# Side-chain mutations in a nanobody designed against a bacterial cupin domain protein

The site on this bacterial cupin domain-containing protein posed a problem of mixed chemistry. Its loops offered small, partly nonpolar side chains and exposed backbone, while the adjoining strands carried charged and polar groups. A binder had to cover the nonpolar patches without leaving buried polar groups unpartnered. All structures and outcomes described here were computed from models of the interface, and none was measured.

Target sequence: MAINDPFFASGDRDWTDTDPGVKRRIMVWREDMMMVEVTFEKGASGTPHAHHHVQSTYVVEGAFEVTIDGVTQVVEKGGAFLVAPNLVHGVKALAAGHLIDAFSPMREDFL

Starting nanobody (VHH): EVQLVESGGGLVQAGGSLRLSCVASGILSDDDNLAWYRQPPGNERDWVATIYQDRAMYADSVKGRFTVSRDNAKNTLYLQMNSLEPEDTATYYCWDPDRQIWGQGTLVTVSS

Modelled complex:
Amino acid sequence: MAINDPFFASGDRDWTDTDPGVKRRIMVWREDMMMVEVTFEKGASGTPHAHHHVQSTYVVEGAFEVTIDGVTQVVEKGGAFLVAPNLVHGVKALAAGHLIDAFSPMREDFL
Amino acid sequence: EVQLVESGGGLVQAGGSLRLSCVASGILSDDDNLAWYRQPPGNERDWVATIYQDRAMYADSVKGRFTVSRDNAKNTLYLQMNSLEPEDTATYYCWDPDRQIWGQGTLVTVSS
Repeated sequence: MAINDPFFASGDRDWTDTDPGVKRRIMVWREDMMMVEVTFEKGASGTPHAHHHVQSTYVVEGAFEVTIDGVTQVVEKGGAFLVAPNLVHGVKALAAGHLIDAFSPMREDFL
Repeated sequence: EVQLVESGGGLVQAGGSLRLSCVASGILSDDDNLAWYRQPPGNERDWVATIYQDRAMYADSVKGRFTVSRDNAKNTLYLQMNSLEPEDTATYYCWDPDRQIWGQGTLVTVSS
């Protein structure tokens, strides 16, 4: 079930549809961390949600309106944000965009 | 297998109140994310509110007017809608983002 390959190349895995206009793809992981790629169509939103995993997110492309625990800021290409455990957070793509999420521990629910 | 069923929609006058319910066929826990979306006629589904544990987050358009809550003993998610406006007219959907399950929707019509 779990894949322990320390390397990931574009095209190794198919995309999973999540919210409308949002897709994700698991990159690399082990029990204590997981890296996930997420793409957004312009205007697409991830449903605000929470999880116990700490999350760091890097904006590869685009601009996102990011809300964490009720506080909203725009994060653009090259920017990042961090979500502490159990905080409700969500993103809205202001332009077509691309994020890298890192979770600790791994999002076992994605496997 | 979890199913979500919304109820409580109907016709209400502007300024009025309405409470929607969403009953889950499985057991709900505080670790479940549950959300409300709405789809105005001829438009996309818009996020309304999410609840996780005792924390809730709301779309700006509904803050101060709508309240989301849950009763895990009844496996039910609620949306209390106050000070309703005609622009709140929509089909309201319950959404479980973790399981990717939509309810079938309940229609709310707010007359002027």

Residues were numbered sequentially along each chain, without an antibody numbering scheme. The site comprised target T16–D19 and R24 in strands, and P20, T47–A50 and V88 in loops. In the starting model, binder Y37, W95 and P97 met target T47, while binder N33, W47, T50, Y52 and M57 lay along target P48–A50. Mutations always refer to the binder. Each variant was built on and compared with the baseline, the best design up to that point.

## Y52R

Y52R, in CDR2, was predicted to destabilize the complex. The tyrosine had rested against target A50 and N86, and the arginine variant yielded no reliable binding pose. A long, charged side chain may have suited this uncharged patch poorly. The starting design remained the baseline.

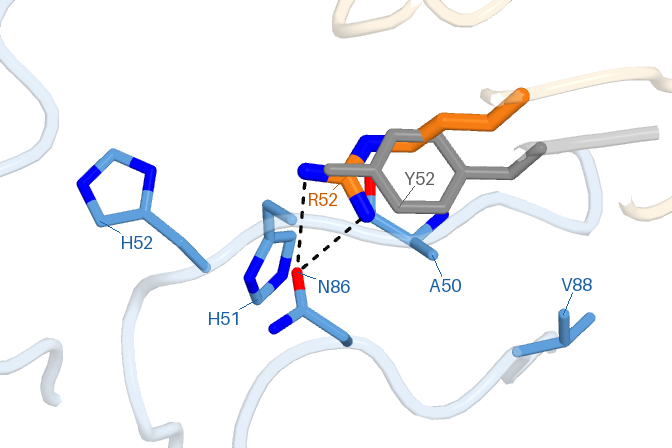
Y52R near target A50, H51, H52, N86 and V88, with the old side chain in gray, the new one in orange and target residues in blue, as in all close-ups. Throughout, dashed lines are the polar contacts of just the one model drawn; the text goes by what most predictions agree on, which may be fewer bonds.

## R55D

R55D, also in CDR2, left predicted stability essentially unchanged and was not kept. The arginine had formed a salt bridge with target D69, whereas the aspartate only grazed target N86 and V88. Elsewhere, binder D98 gained a salt bridge with target R107, and binder Y37 lost its packing against target T47. The tolerated charge reversal suggested that the D69 pairing was dispensable, or that the new one compensated.

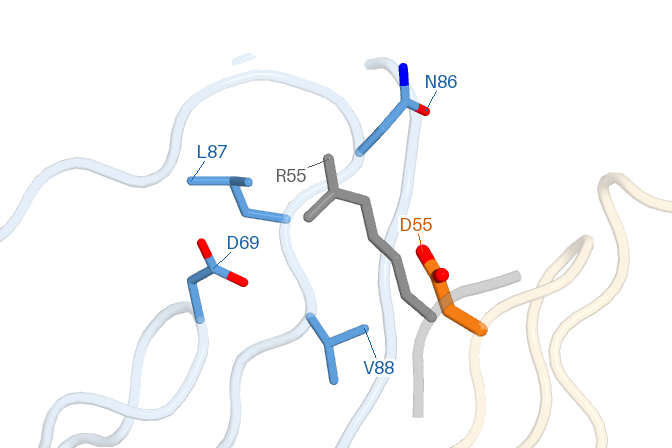
R55D beside target D69, N86, L87 and V88.

## R55S

With R55S, the complex was predicted to be about as stable as before. Serine gave up the salt bridge to target D69 and made only marginal contact with target V88, while binder D98 again paired with target R107. Exposed salt bridges often contribute little because water competes for both charges, which may have applied here. The baseline kept R55.

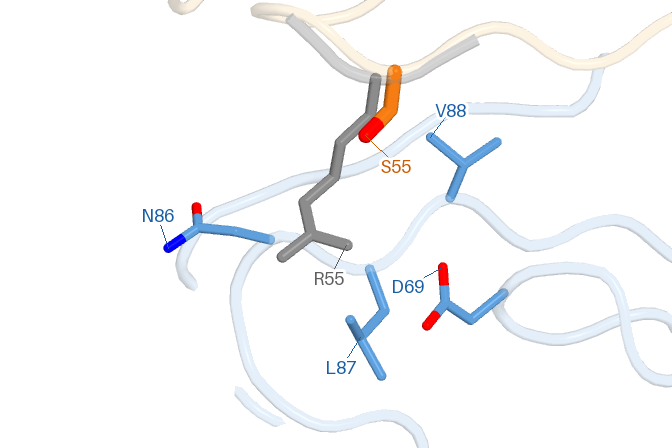
R55S with target D69, N86, L87 and V88.

## T50W and Q100R

Combining T50W in CDR2 with Q100R in CDR3 was predicted to destabilize the complex. Binder T50 had lain against target P48 and hydrogen-bonded to its backbone, while Q100 had only brushed target D17 and T18. The variant could not be placed with confidence and was dropped. Tryptophan may have been too bulky for the threonine's position, but the effects of the mutations could not be separated.

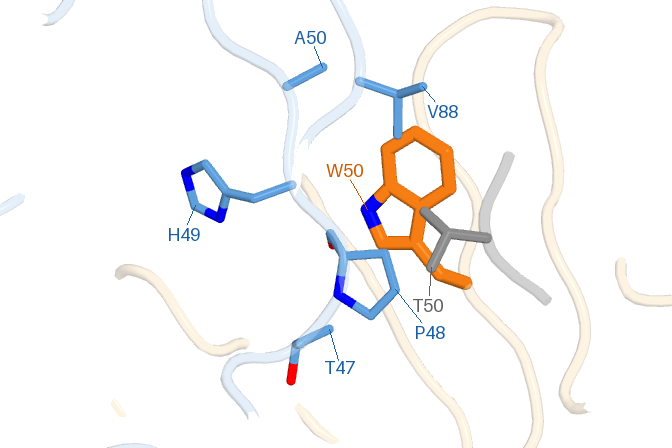
T50W near target T47, P48, H49, A50 and V88.

## N33R

The CDR1 mutation N33R lowered the predicted stability of the complex and was discarded. The asparagine had contacted target H49 and hydrogen-bonded to the backbone of target A50. No dependable pose emerged with arginine, which can donate hydrogen bonds but was probably too long to reproduce this close-range arrangement.

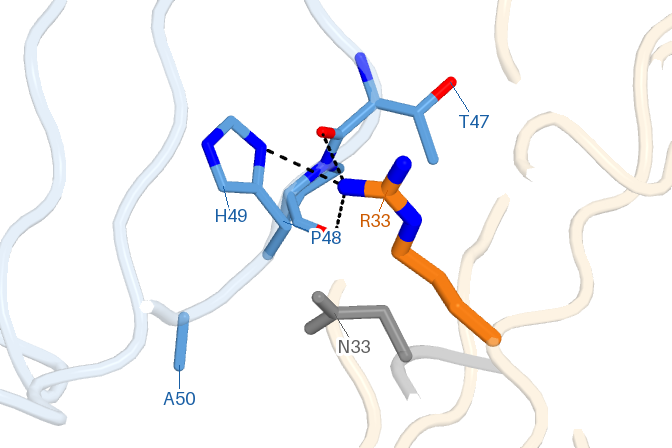
N33R alongside target T47, P48, H49 and A50.

## M57V

M57V, in CDR2, was predicted to stabilize the complex and became the baseline. Methionine had reached target P48, T67 and V88, whereas valine touched only V88. Farther away, framework residue W102 of the binder came to rest on target P20. A compact, less flexible side chain may have let the nanobody settle better as a whole, despite its shorter reach.

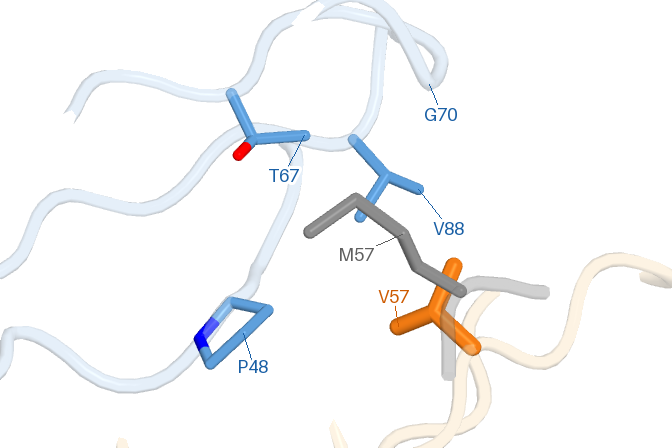
M57V among target P48, T67, G70 and V88.

## Q100I

Q100I, in CDR3, was predicted to stabilize the complex and was carried forward. In the M57V baseline, the glutamine lay against target T18. Isoleucine kept that contact, and binder D98 gained a salt bridge with target R107. A branched hydrocarbon plausibly matched the threonine's methyl group better than a flexible amide did, and would have cost less to remove from water.

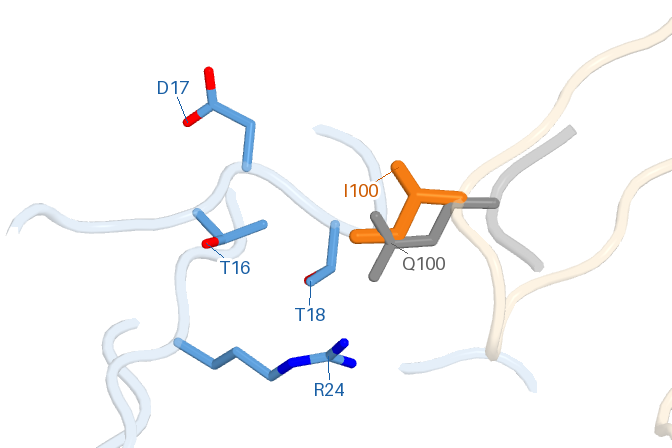
Q100I next to target T16, D17, T18 and R24.

## T50R and R55Y

Together, the CDR2 mutations T50R and R55Y were predicted to destabilize the complex severely. They replaced the threonine that hydrogen-bonded to the backbone of target P48 and the arginine that, in this baseline, bonded to the backbone of target N86. The variant had no credible pose and was set aside. Earlier tolerance at position 55 made crowding at position 50 the likelier cause, although neither mutation was tested alone.

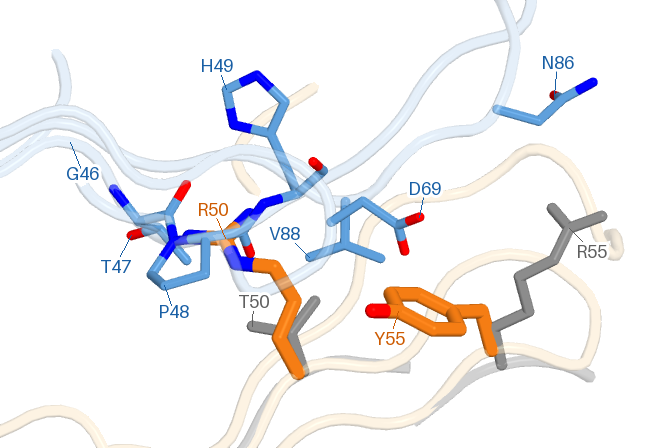
T50R and R55Y, with the variant laid onto the earlier design's pose, near target G46, T47, P48, H49, D69, N86 and V88.

## P97I

A more stable complex was predicted for P97I in CDR3, which entered the baseline. Both proline and isoleucine sat against target T47, and binder W47 now contacted that residue too. Binder W95, however, lost its hydrogen bonds to target D19 and T47. Better nonpolar coverage of the threonine may have outweighed those polar losses.

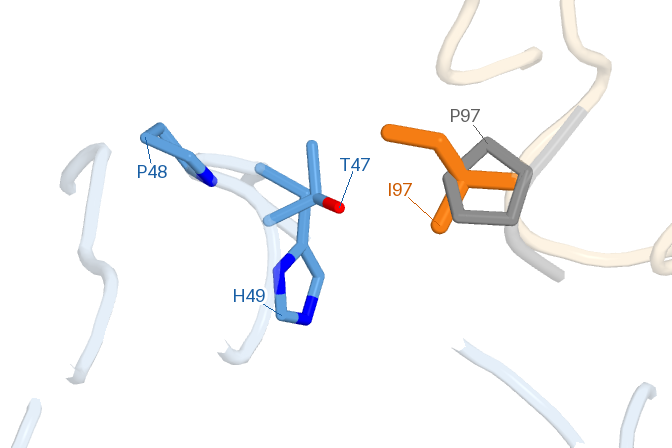
P97I at target T47, P48 and H49.

## I97T

I97T was predicted to destabilize the complex, so the isoleucine stayed. The threonine contacted target H49 instead of T47. Binder W47 also withdrew from target T47, while binder W95 regained its hydrogen bond there. Threonine is branched like isoleucine but smaller and more polar, so the result suggested that nonpolar contact mattered more at this spot than the recovered bond.

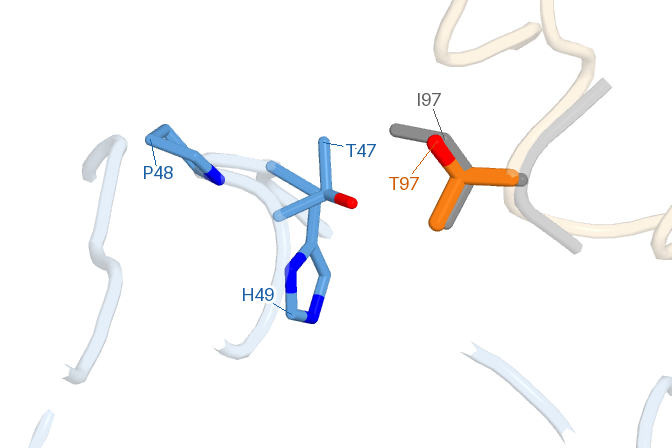
I97T beside target T47, P48 and H49.

## N33E and A35Q

The CDR1 pair N33E and A35Q caused a large predicted destabilization and was not retained. Binder N33 had engaged target H49 and the A50 backbone, while A35 had only skimmed target T47. No trustworthy pose was found. Glutamate lacks the amide's hydrogen-bond donor, and glutamine needs more room than alanine, so either mutation could have been responsible.

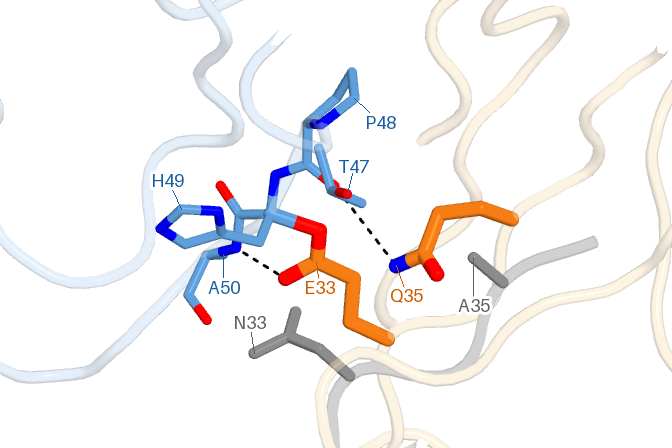
N33E and A35Q near target T47, P48, H49 and A50.

## D98P

D98P, in CDR3, was predicted to destabilize the complex sharply and was discarded. The aspartate had paired with target R107, although it also lay near the like charge of target D109. Proline contacted target D109 and F110 and made a backbone hydrogen bond to target R24. Binder T50 gained contact with target H49 and binder Y52 bonded to the backbone of target H52, but binder W102 left target P20. The new contacts evidently did not compensate, perhaps because proline both removed the charge and constrained the loop.

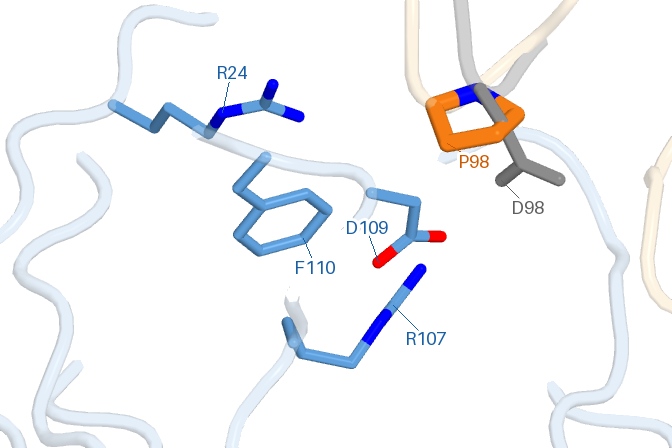
D98P with target R24, R107, D109 and F110.

## R55T and I97P

R55T in CDR2, combined with the CDR3 reversion I97P, had no clear effect on predicted stability, and the baseline stood. The threonine traded the arginine's hydrogen bond to the target N86 backbone for contact with target V88. Proline stayed against target T47, binder W95 recovered its hydrogen bonds to target D19 and T47, and binder W47 lost contact with target T47. Since isoleucine had earlier outperformed proline, R55T may have offset the reversion, but this was not tested separately.

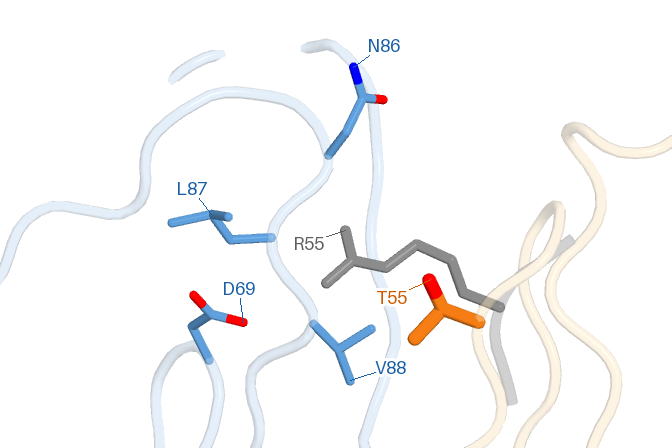
R55T near target D69, N86, L87 and V88.

## D98W

For D98W, the prediction was a much less stable complex, and D98 was kept. Tryptophan lay against target H51 and D109, removing the nearby like-charge repulsion but also the salt bridge to target R107. As with proline, a nonpolar residue appeared to be a poor match for these charged surroundings.

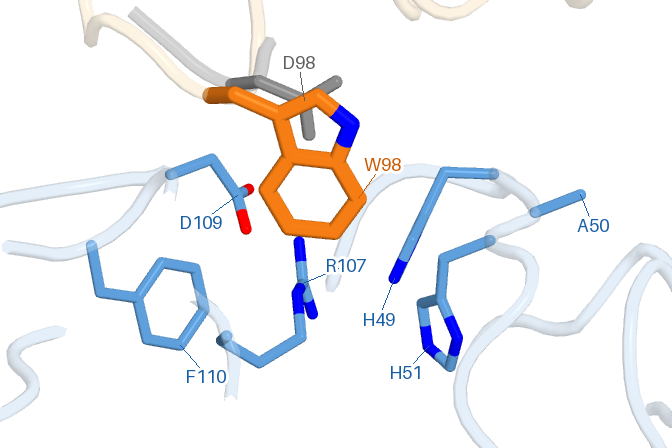
D98W among target H49, A50, H51, R107, D109 and F110.

## N33R and V57L

N33R in CDR1 with V57L in CDR2 was predicted to destabilize the complex strongly and was dropped. The baseline had binder N33 at target H49 and A50, and binder V57 at target V88, but the variant's pose was unresolved. N33R alone had already undermined the pose of the starting design, so little could be inferred about leucine.

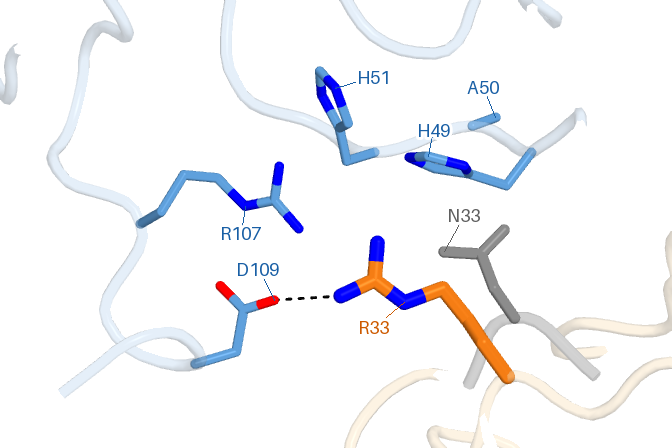
N33R beside target H49, A50, H51, R107 and D109.

## S29L and Y52T

S29L in CDR1 with Y52T in CDR2 was predicted to stabilize the complex, and both were carried forward. Neither serine nor leucine at position 29 made lasting contact with the target. The tyrosine had touched target A50 and H51 and hydrogen-bonded to target N86, whereas threonine sat against target H49 and A50. Binder R55 shifted from the target N86 backbone to V88, and binder D98 lost its salt bridge with target R107.

A short side chain at position 52 may have allowed a closer fit to the loop, consistent with the poor result for arginine, but an indirect effect of S29L could not be excluded. The gain also suggested that the D98 salt bridge was not the whole explanation for that position's sensitivity.

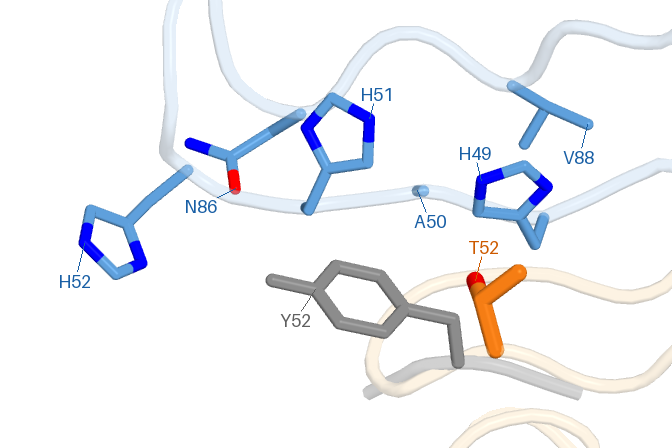
Y52T near target H49, A50, H51, H52, N86 and V88.

## N33V

N33V, in CDR1, was predicted to destabilize the complex greatly and was not adopted. The asparagine had held its contacts with target H49 and the A50 backbone, whereas the valine variant gave no convincing pose. Valine is similar in size, but its side chain cannot form hydrogen bonds. Together with the arginine result, this pointed to a need for both short reach and suitable polarity.

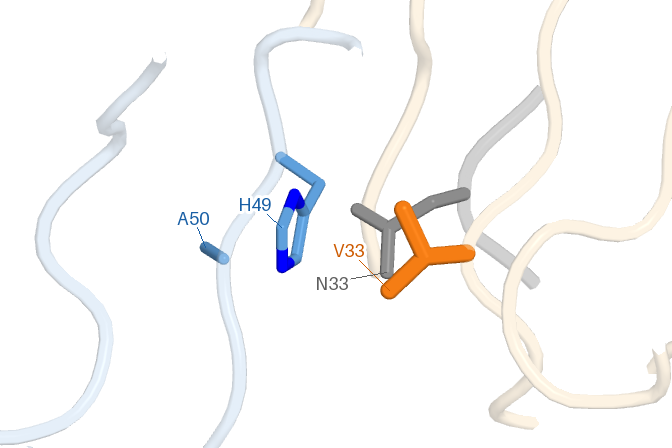
N33V next to target H49 and A50.

## The final design and the target's preferences

The best design carried S29L, Y52T, M57V, P97I and Q100I. It was predicted to form a far more stable complex than the starting nanobody, with moderate confidence in the modelled interface.

Final nanobody: EVQLVESGGGLVQAGGSLRLSCVASGILLDDDNLAWYRQPPGNERDWVATITQDRAVYADSVKGRFTVSRDNAKNTLYLQMNSLEPEDTATYYCWDIDRIIWGQGTLVTVSS

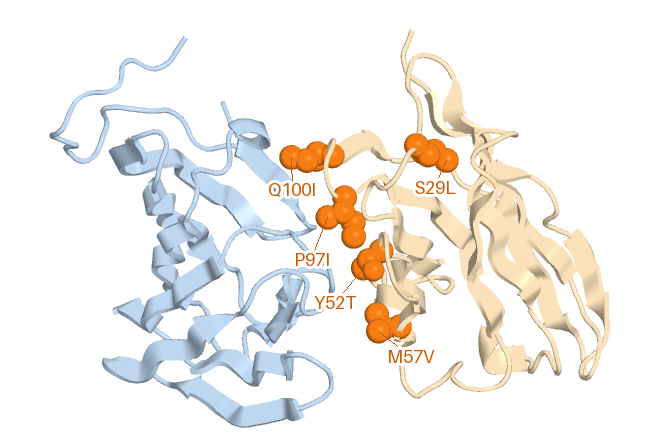
The whole final complex, with the target in pale blue, the binder in pale orange and side chains that differ from the start as orange spheres.

The predictions favored an interface centered on the target's T47–A50 loop. Short polar side chains, binder N33 and T50, hydrogen-bonded to its backbone, and binder T52 fitted alongside. Binder Y37, W47 and W95 supplied aromatic surface against target T47 and P48, and binder W102 covered target P20, although none of these aromatics was varied. Branched nonpolar residues were favored around them: binder V57 at target V88, I97 at target T47 and I100 at target T18. Position 55 tolerated aspartate and serine as well as arginine.

The predictions argued against every replacement tried for binder N33, arginine at position 52, threonine at 97, and proline or tryptophan in place of D98. Large residues at position 50 also appeared unfavorable, though they were only tested in combination. Overall, the models favored preserving the hydrogen bonds from binder N33 and T50 to the loop backbone and surrounding them with compact, close-fitting side chains.